The starting design is a minibinder against an SCP domain-containing protein from Trichobilharzia regenti. Structures and outcomes here are all computed, so any statement about binding is a prediction from a model of the interface.

Target sequence: MQSLLLLSFCLSSLYISLQSVNSQPSSPELQNLQKLHNDYRHKVMNCELENQPPAKYLPDLQWDNDLAYHAQLLADECVFRHNDVELPQYKYVGQNIAIYPTVEKAVAAWFDEYKEYDYNTQYCYGVCGHYTQMVWQNTTHVGCGLRNCTQRLGYQGISVICNYGEGGNWGGQYPYETKPRSECGKPSTPVRTTTPKPTVTTTRKPTATPSRKPSAPAKTPKPNWATIISTWNQYANANRLQGTVTQTCVCVN

Starting design: MPKDSLMLPVNTDKLKTKEEIKPFLEFMLEGILSLNGFEVKDGTDEEIEEALEEMYEIYVKVKKENQ

Here is the predicted structure of the unmutated complex.
Amino acid sequence: MQSLLLLSFCLSSLYISLQSVNSQPSSPELQNLQKLHNDYRHKVMNCELENQPPAKYLPDLQWDNDLAYHAQLLADECVFRHNDVELPQYKYVGQNIAIYPTVEKAVAAWFDEYKEYDYNTQYCYGVCGHYTQMVWQNTTHVGCGLRNCTQRLGYQGISVICNYGEGGNWGGQYPYETKPRSECGKPSTPVRTTTPKPTVTTTRKPTATPSRKPSAPAKTPKPNWATIISTWNQYANANRLQGTVTQTCVCVN
Amino acid sequence: MPKDSLMLPVNTDKLKTKEEIKPFLEFMLEGILSLNGFEVKDGTDEEIEEALEEMYEIYVKVKKENQ
């Protein structure tokens, strides 16, 4: 009986501690990542973007330590790839990644994709998925990880990984419900019972990405190293390796 | 699958030593392997280091030719 009471008390204390940690970022830098997201969401709601319709209501993203835990694991790898995060509280976890000189520049670069996004047609004239995820109305939580990868990279680079739950960027859906610009300069709508998912989504298809269909190759146990090196040689000569080399899109579909 | 990633711009004129260049080549190798359906772990440590050495020799040649 006493052993069961002690176990129950320990589990309750652990549960409370986990819930407390799940409610806030663990460092000032992670707090800034949450704040930057919410500041940018406010800009959209407050009519501060000229070429985007203002949002009717974009609730602040809450911090989720499970999202952040998985983001930190990926950030610590100092690699530039997405992974799949599965959590029981979300149907889908969205993800933004960057390796950038500063956190603020990374988040600004994500948000600045709004300049290439056509809200009415849902088309993107470049890369827009980081922006649309940041301002996704039905996303409720964010969790991020940071790693200074400068030593591994040999130049200044911070890995910035943010996970979002529910993940956004569903095909055929708008990021947020709009309001008319005639409502700009009015107070934000007061507390509501729910934040509606946009219930009227036009079926306009997102812009087709360039059709690059990697057939899943029949894997051999080993890479063809001659092909790998030949690919590098072609890339290096084509880019001439002068000044700033931006590999600005191998977009993985 | 997550939809988008943002690639770090790299100023190759600031990469002076082999040790500074190596992480950039490691990043490029990972990308090229991925395009061919492989991961870094699909190569042995010897194969990876040999590939990085060949990539480095090409890097130096191209940088010199385009000064």
């Amino acid at each position: 009986m006493q052993s069961l009471l002690l176990l129950s008390f320990c589990l309750s204390s652990l549960y409370i501690s986990l819930q407390s940690v799940n409610s806030q970022p663990s460092s000032p830098e992670l707090q800034n990542l949450q704040k930057l997201h919410n500041d940018y969401r406010h800009k959209v709601m407050n009519c501060e973007l000229e070429n985007q319709p203002p949002a009717k209501y974009l609730p602040d993203l809450q911090w989720d330590n499970d999202l952040a835990y998985h983001a930190q694991l990926l950030a610590d790898e100092c690699v530039f790839r997405h992974n799949d995060v599965e959590l029981p509280q979300y149907k889908y976890v969205g993800q933004n990644i960057a390796i950038y000189p500063t956190v603020e520049k990374a988040v600004a670069a994500w948000f600045d994709e709004y300049k290439e996004y056509d809200y009415n047609t849902q088309y993107c004239y470049g890369v827009c998925g980081h922006y649309t995820q940041m301002v996704w109305q039905n996303t409720t939580h964010v969790g991020c990880g940071l790693r200074n990868c400068t030593q591994r990279l040999g130049y200044q680079g911070i890995s910035v990984i943010c996970n979002y739950g529910e993940g956004g960027n569903w095909g055929g859906q708008y990021p947020y419900e709009t309001k008319p610009r005639s409502e700009c300069g009015k107070p934000s709508t007061p507390v509501r019972t729910t934040t509606p998912k946009p219930t009227v989504t036009t079926t306009r298809k997102p812009t087709a990405t360039p059709s690059r269909k990697p057939s899943a190759p029949a894997k051999t146990p080993k890479p063809n190293w001659a092909t790998i090196i030949s690919t590098w040689n072609q890339y290096a000569n084509a880019n001439r390796l002068q000044g700033t080399v931006t590999q600005t899109c191998v977009c993985v579909n | 699958m997550p939809k988008d990633s943002l690639m770090l711009p790299v100023n190759t004129d600031k990469l002076k030593t082999k040790e500074e260049i190596k992480p950039f080549l490691e990043f490029m190798l990972e990308g090229i392997l991925s395009l061919n359906g492989f991961e870094v772990k699909d190569g042995t440590d010897e194969e990876i280091e040999e590939a990085l050495e060949e990539m480095y020799e090409i890097y130096v040649k191209v940088k010199k030719e385009n000064q």

The binder has a short strand followed by two helices. The strand hydrogen-bonds through its backbone to target Ile97 and Val245 and lies against Phe80, Ile99 and Tyr100. The helices gather around a target helix bearing Trp225, Ile228 and Trp232, and the second runs on to Leu241.

## Variant 1: positions 4, 9 and 36

With D4R, P9F and N36H together, predicted binding is stronger. In the binder's opening loop, Asp4 lies by target Val127, Gly129 and His130. Arg4 instead forms a salt bridge with Asp84 and a hydrogen bond to the Asn83 backbone.

On the strand, Phe9 keeps proline's contacts with target Tyr100 and Thr244, adds Pro101 and Thr246, and pairs its backbone with Ile99, plausibly using the amide hydrogen that proline lacks. In the first helix, His36 stays against target Ile228 while reaching Val250 and hydrogen-bonding to Thr231.

The whole binder also shifts, so no single mutation can take the credit. All three carry forward in the new running best.

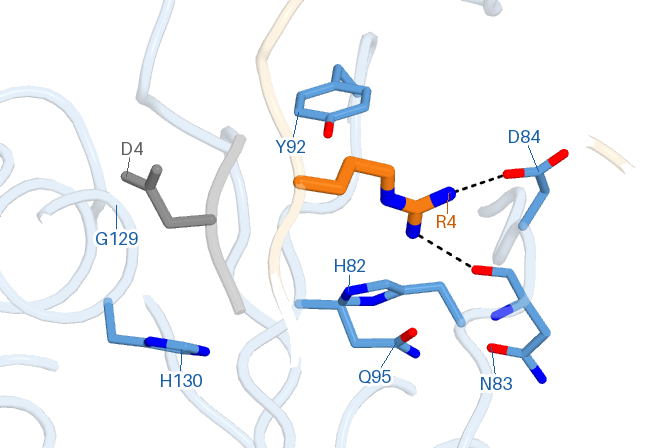
D4R, with the old side chain in gray, the new one in orange and target residues including His82, Asn83 and Asp84 in blue. Throughout, dashed lines are the polar contacts of just the one model drawn; the text counts only contacts that most of the models share.

## Variant 2: position 24

F24N is expected to hurt. Phe24, in the first helix, rests against target Trp232 and Val245, whereas Asn24 contacts Tyr155 instead. A polar amide is probably a poor fit among these largely nonpolar neighbors. Phe24 stays.

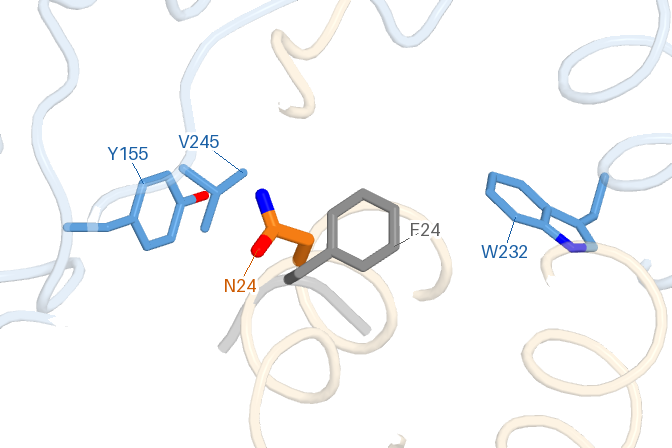
F24N with target Tyr155, Trp232 and Val245.

## Variant 3: positions 24, 30 and 55

The combination of F24D, E30L and M55Q ranks far lower. In the running best, Phe24 and the second helix's Met55 both lean on target Trp232, while Glu30 in the first helix meets Val79 and Phe80 and hydrogen-bonds to the Phe80 backbone.

The variant cannot be placed reliably on the target, so its contacts are unknown. Putting charged and polar groups near the tryptophan may be costly, as may losing glutamate's hydrogen bond, but these effects cannot be separated. None of the mutations is kept.

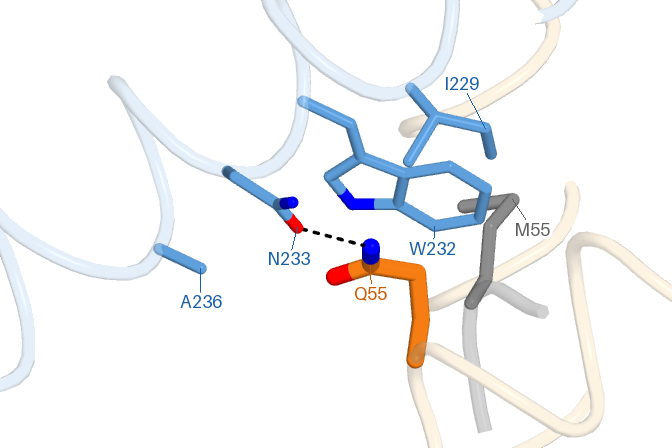
M55Q with target Ile229, Trp232, Asn233 and Ala236.

## Variant 4: positions 11, 25 and 39

N11M, L25M and E39K give what is expected to be a weaker binder. Asn11 on the strand only grazes target Gly243 and Thr244, and Glu39 in a loop only grazes Arg81. Leu25, in the first helix, sits against Trp232.

None of the replacements holds a consistent contact with the target. Losing the leucine's contact is a plausible cause, though this variant does not isolate it. The running best is unchanged.

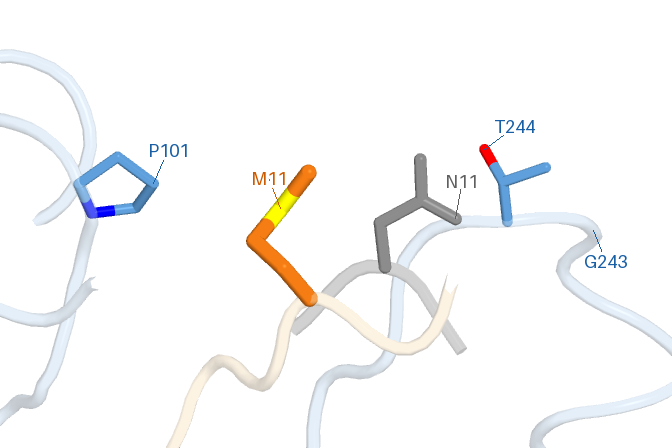
N11M with target Pro101, Gly243 and Thr244.

## Variant 5: position 23

For P23K, the predicted effect is positive. Pro23, in the first helix, just brushes target Arg152 and Leu153, and Lys23 is similarly marginal, with Gln151 also nearby. Elsewhere, binder Lys3 gains a backbone hydrogen bond with target Asn169.

The local contacts do not explain the gain, although replacing a proline may steady the helix. Lys23 joins the running best.

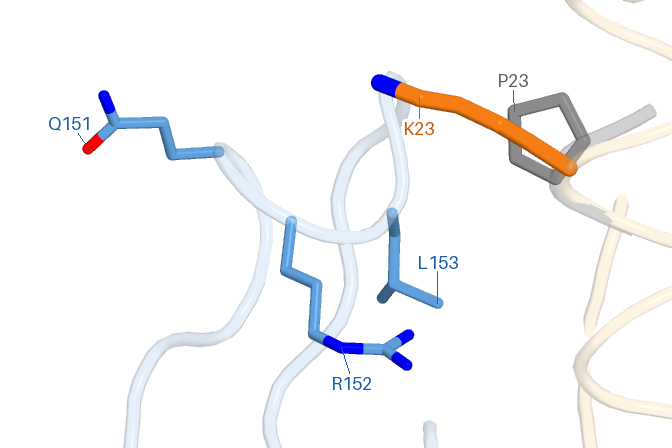
P23K with target Gln151, Arg152 and Leu153.

## Variant 6: position 4

R4H makes predicted binding much weaker. His4 remains beside target His82 and forms hydrogen bonds with Tyr92 and the Cys251 backbone, but arginine's links to Asp84 and Asn83 are gone.

Histidine is shorter and mostly uncharged, so the result suggests that a long, positive side chain facing Asp84 is worth more than these new bonds. Arg4 is retained.

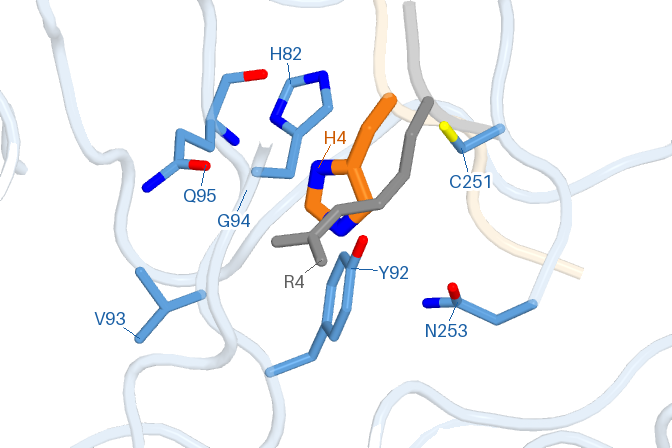
R4H with target His82, Tyr92 and Cys251.

## Variant 7: position 13

D13T ranks lower. Asp13, in the loop after the strand, makes only glancing contact with target Gly243, while Thr13 settles against Thr244.

That added contact does not account for the decline. Binder Met7 and Phe38 lose contact with target Gln247 and Pro221 respectively, so the cost may be indirect. Asp13 stays.

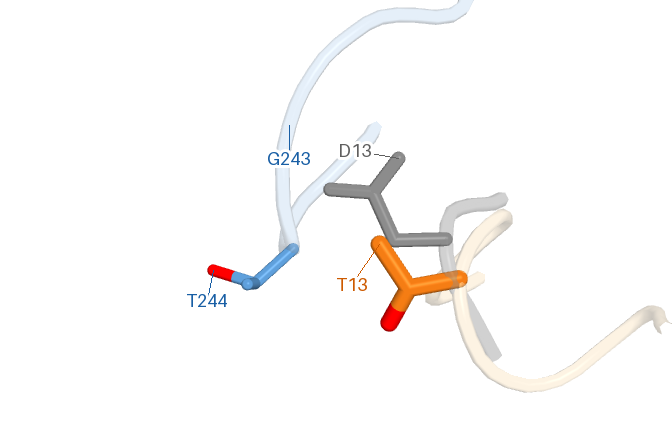
D13T with target Gly243 and Thr244.

## Variant 8: position 25

The predicted effect of L25F is strongly negative. Phe25 touches target Trp232 just as leucine does, but binder Phe24 and Tyr59 both lose their contact with that tryptophan. Binder Lys63 also loses its hydrogen bond to the target's Leu241 backbone.

The larger ring probably crowds its neighbors in a cluster that leucine fits well. The running best keeps Leu25.

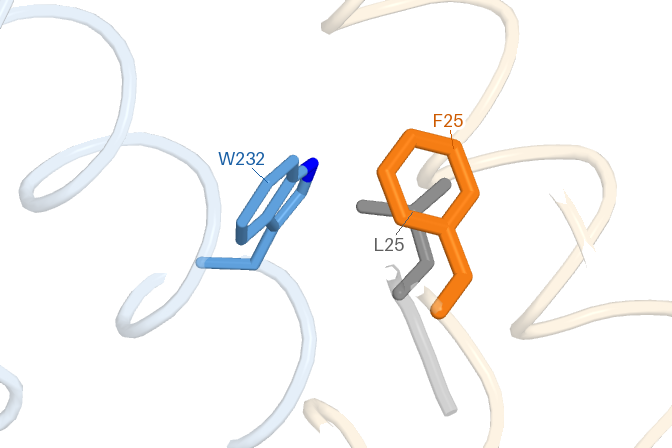
L25F with target Trp232.

## Variant 9: position 59

Y59F is expected to weaken binding. Either ring at this site in the second helix lies against target Trp232 and Leu241, so the direct contacts leave the result unexplained.

Further along, binder Asn66 loses its backbone hydrogen bond to target Gln242. The tyrosine hydroxyl may help position this helix, and Tyr59 is kept.

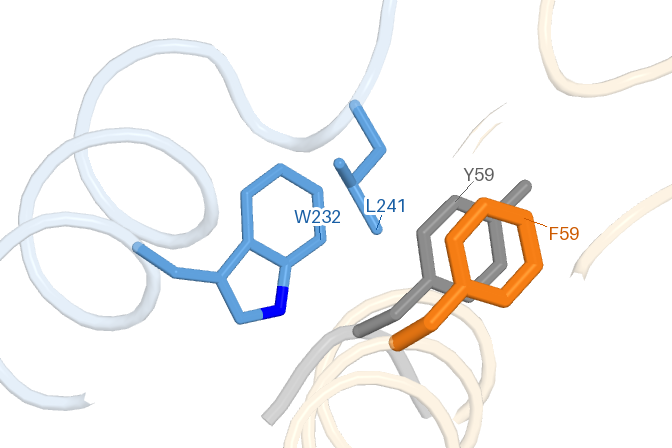
Y59F with target Trp232 and Leu241.

## Variant 10: position 38

With F38L, the design is expected to be a weaker binder. In the loop between the helices, Phe38 spans target Pro221, Lys222 and Pro223. Leu38 reaches only the prolines, and nearby binder Leu33 loses touch with Pro223.

Aromatic rings often stack well against proline, and the broader face likely covers this stretch better. Phe38 remains.

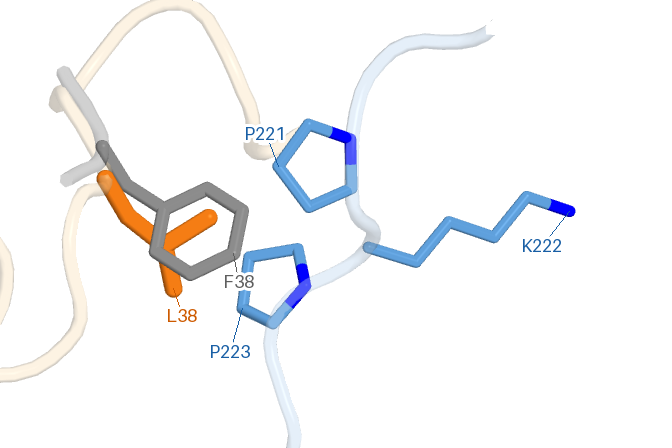
F38L with target Pro221, Lys222 and Pro223.

## Variant 11: positions 2, 8 and 9

Predicted binding is far weaker with P2I, L8T and F9A. Near the N-terminus, Ile2 keeps proline's contacts with target Tyr92 and Trp170 but loses Asn169 and gains a backbone bond to Asn253.

On the strand, Thr8 stays by target Phe80 but trades leucine's nonpolar contact with Ile99 for a hydrogen bond to its backbone. Ala9 still pairs with Ile99 and touches Tyr100, yet cannot reach Pro101, Thr244 or Thr246.

Backbone pairing persists, which suggests that the strand also needs nonpolar bulk, though no one mutation can be blamed. All three are dropped.

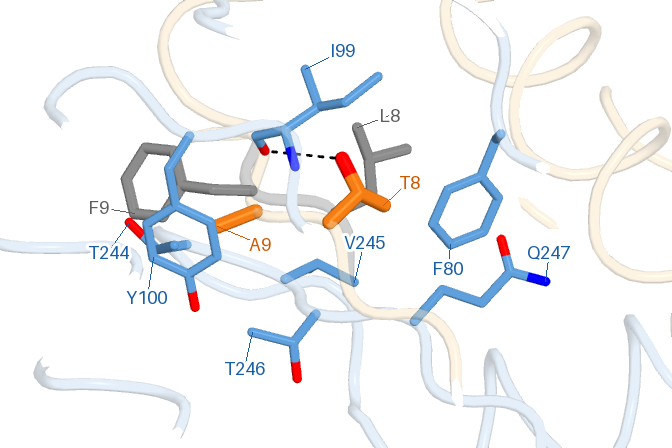
L8T and F9A with target residues including Phe80, Ile99, Tyr100 and Thr246.

## Variant 12: position 24

F24V is expected to help. Val24 gives up phenylalanine's contact with target Trp232 and sits against Tyr155. Meanwhile, the backbone of binder Phe9 gains a hydrogen bond to Tyr155, and binder Met28 meets target Gln247.

Asparagine also moved from Trp232 to Tyr155 and ranked lower, so the switch alone is not the explanation. A compact, nonpolar side chain seems to suit the space. Val24 enters the running best.

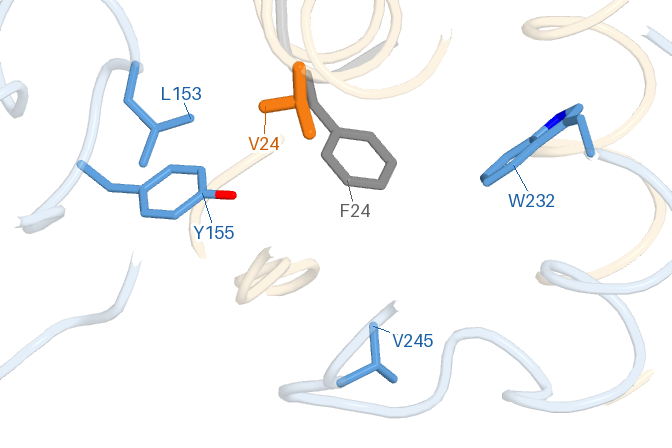
F24V with target Leu153, Tyr155, Trp232 and Val245.

## Variant 13: position 12

T12L has a negative predicted effect. Just past the strand, Thr12 touches target Leu241 and hydrogen-bonds to the Gly243 backbone through both its hydroxyl and its own backbone. Leu12 keeps only the Leu241 contact.

Binder Leu8 and Val10 also lose their backbone pairing with target Gln247 and Val245, suggesting that threonine pins down this end of the strand. Thr12 stays.

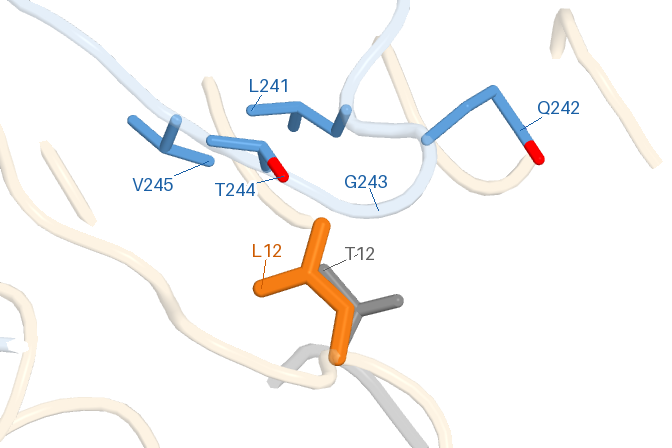
T12L with target Leu241, Gly243 and Val245.

## Variant 14: position 10

V10Y leaves predicted binding about the same. Tyr10 preserves valine's side-chain contact and backbone pairing with target Val245, and extends to Tyr155 and Leu241.

This strand position apparently has room for a ring but gains little from it. The running best retains Val10.

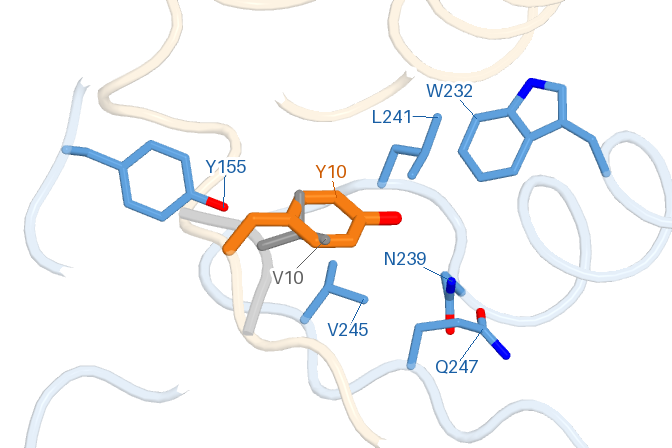
V10Y with target Tyr155, Leu241 and Val245.

## Variant 15: position 58

I58H is expected to hurt binding. Ile58, in the second helix, lies against target Trp232 and Asn233. His58 keeps Asn233 and hydrogen-bonds to Asn237, but leaves the tryptophan.

The new polar bond probably does not repay the lost nonpolar contact, and Ile58 is kept.

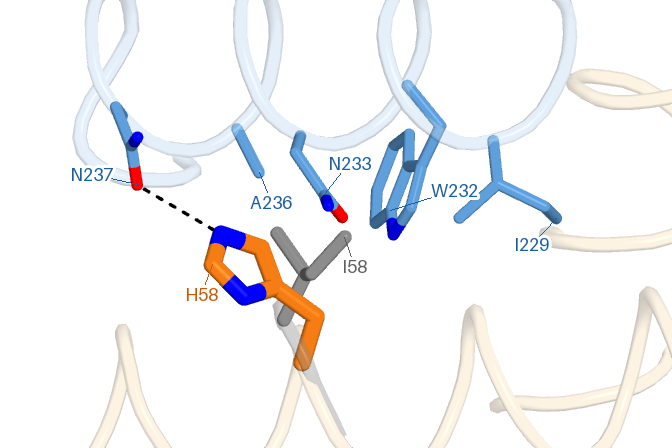
I58H with target Trp232, Asn233 and Asn237.

## The final design

The best design overall carries D4R, P9F, P23K, F24V and N36H. It ranks far higher than the starting design, and its interface is predicted with confidence.

Final design: MPKRSLMLFVNTDKLKTKEEIKKVLEFMLEGILSLHGFEVKDGTDEEIEEALEEMYEIYVKVKKENQ

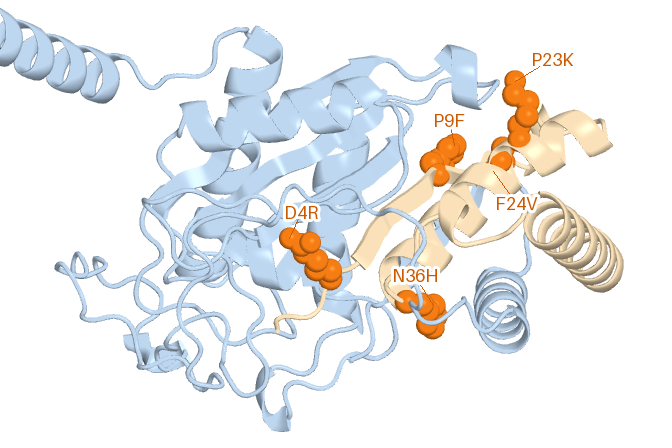
The whole final complex, with the target in pale blue, the binder in pale orange and side chains that differ from the start as orange spheres.

## What the target favors

The predictions favor a binder strand that pairs with target Ile97 and Ile99 on one side and Val245 and Gln247 on the other, with substantial nonpolar side chains such as Met7, Leu8 and Phe9. Binder Arg4 supplies a positive charge toward target Asp84 at one end, and Thr12 offers a hydroxyl to Gly243 at the other. Between them, position 10 accepts valine or tyrosine.

On the helices, the models favor well-fitted, largely nonpolar cover for target Trp232, provided by binder Leu25, Met28, Ile32, Met55, Ile58 and Tyr59. They also prefer a small nonpolar residue at binder position 24, beside target Tyr155, and an aromatic ring at 38, over Pro221 to Pro223. Lysine is preferred to proline at 23 for less clear reasons, while His36 was never tested alone.

The predictions argue against polar residues at binder positions 24 and 58, extra bulk at 25, removing the hydroxyl at 12 or 59, and giving up the charge at 4. An added contact is no guarantee of a predicted gain, particularly when it displaces one that already suits the target.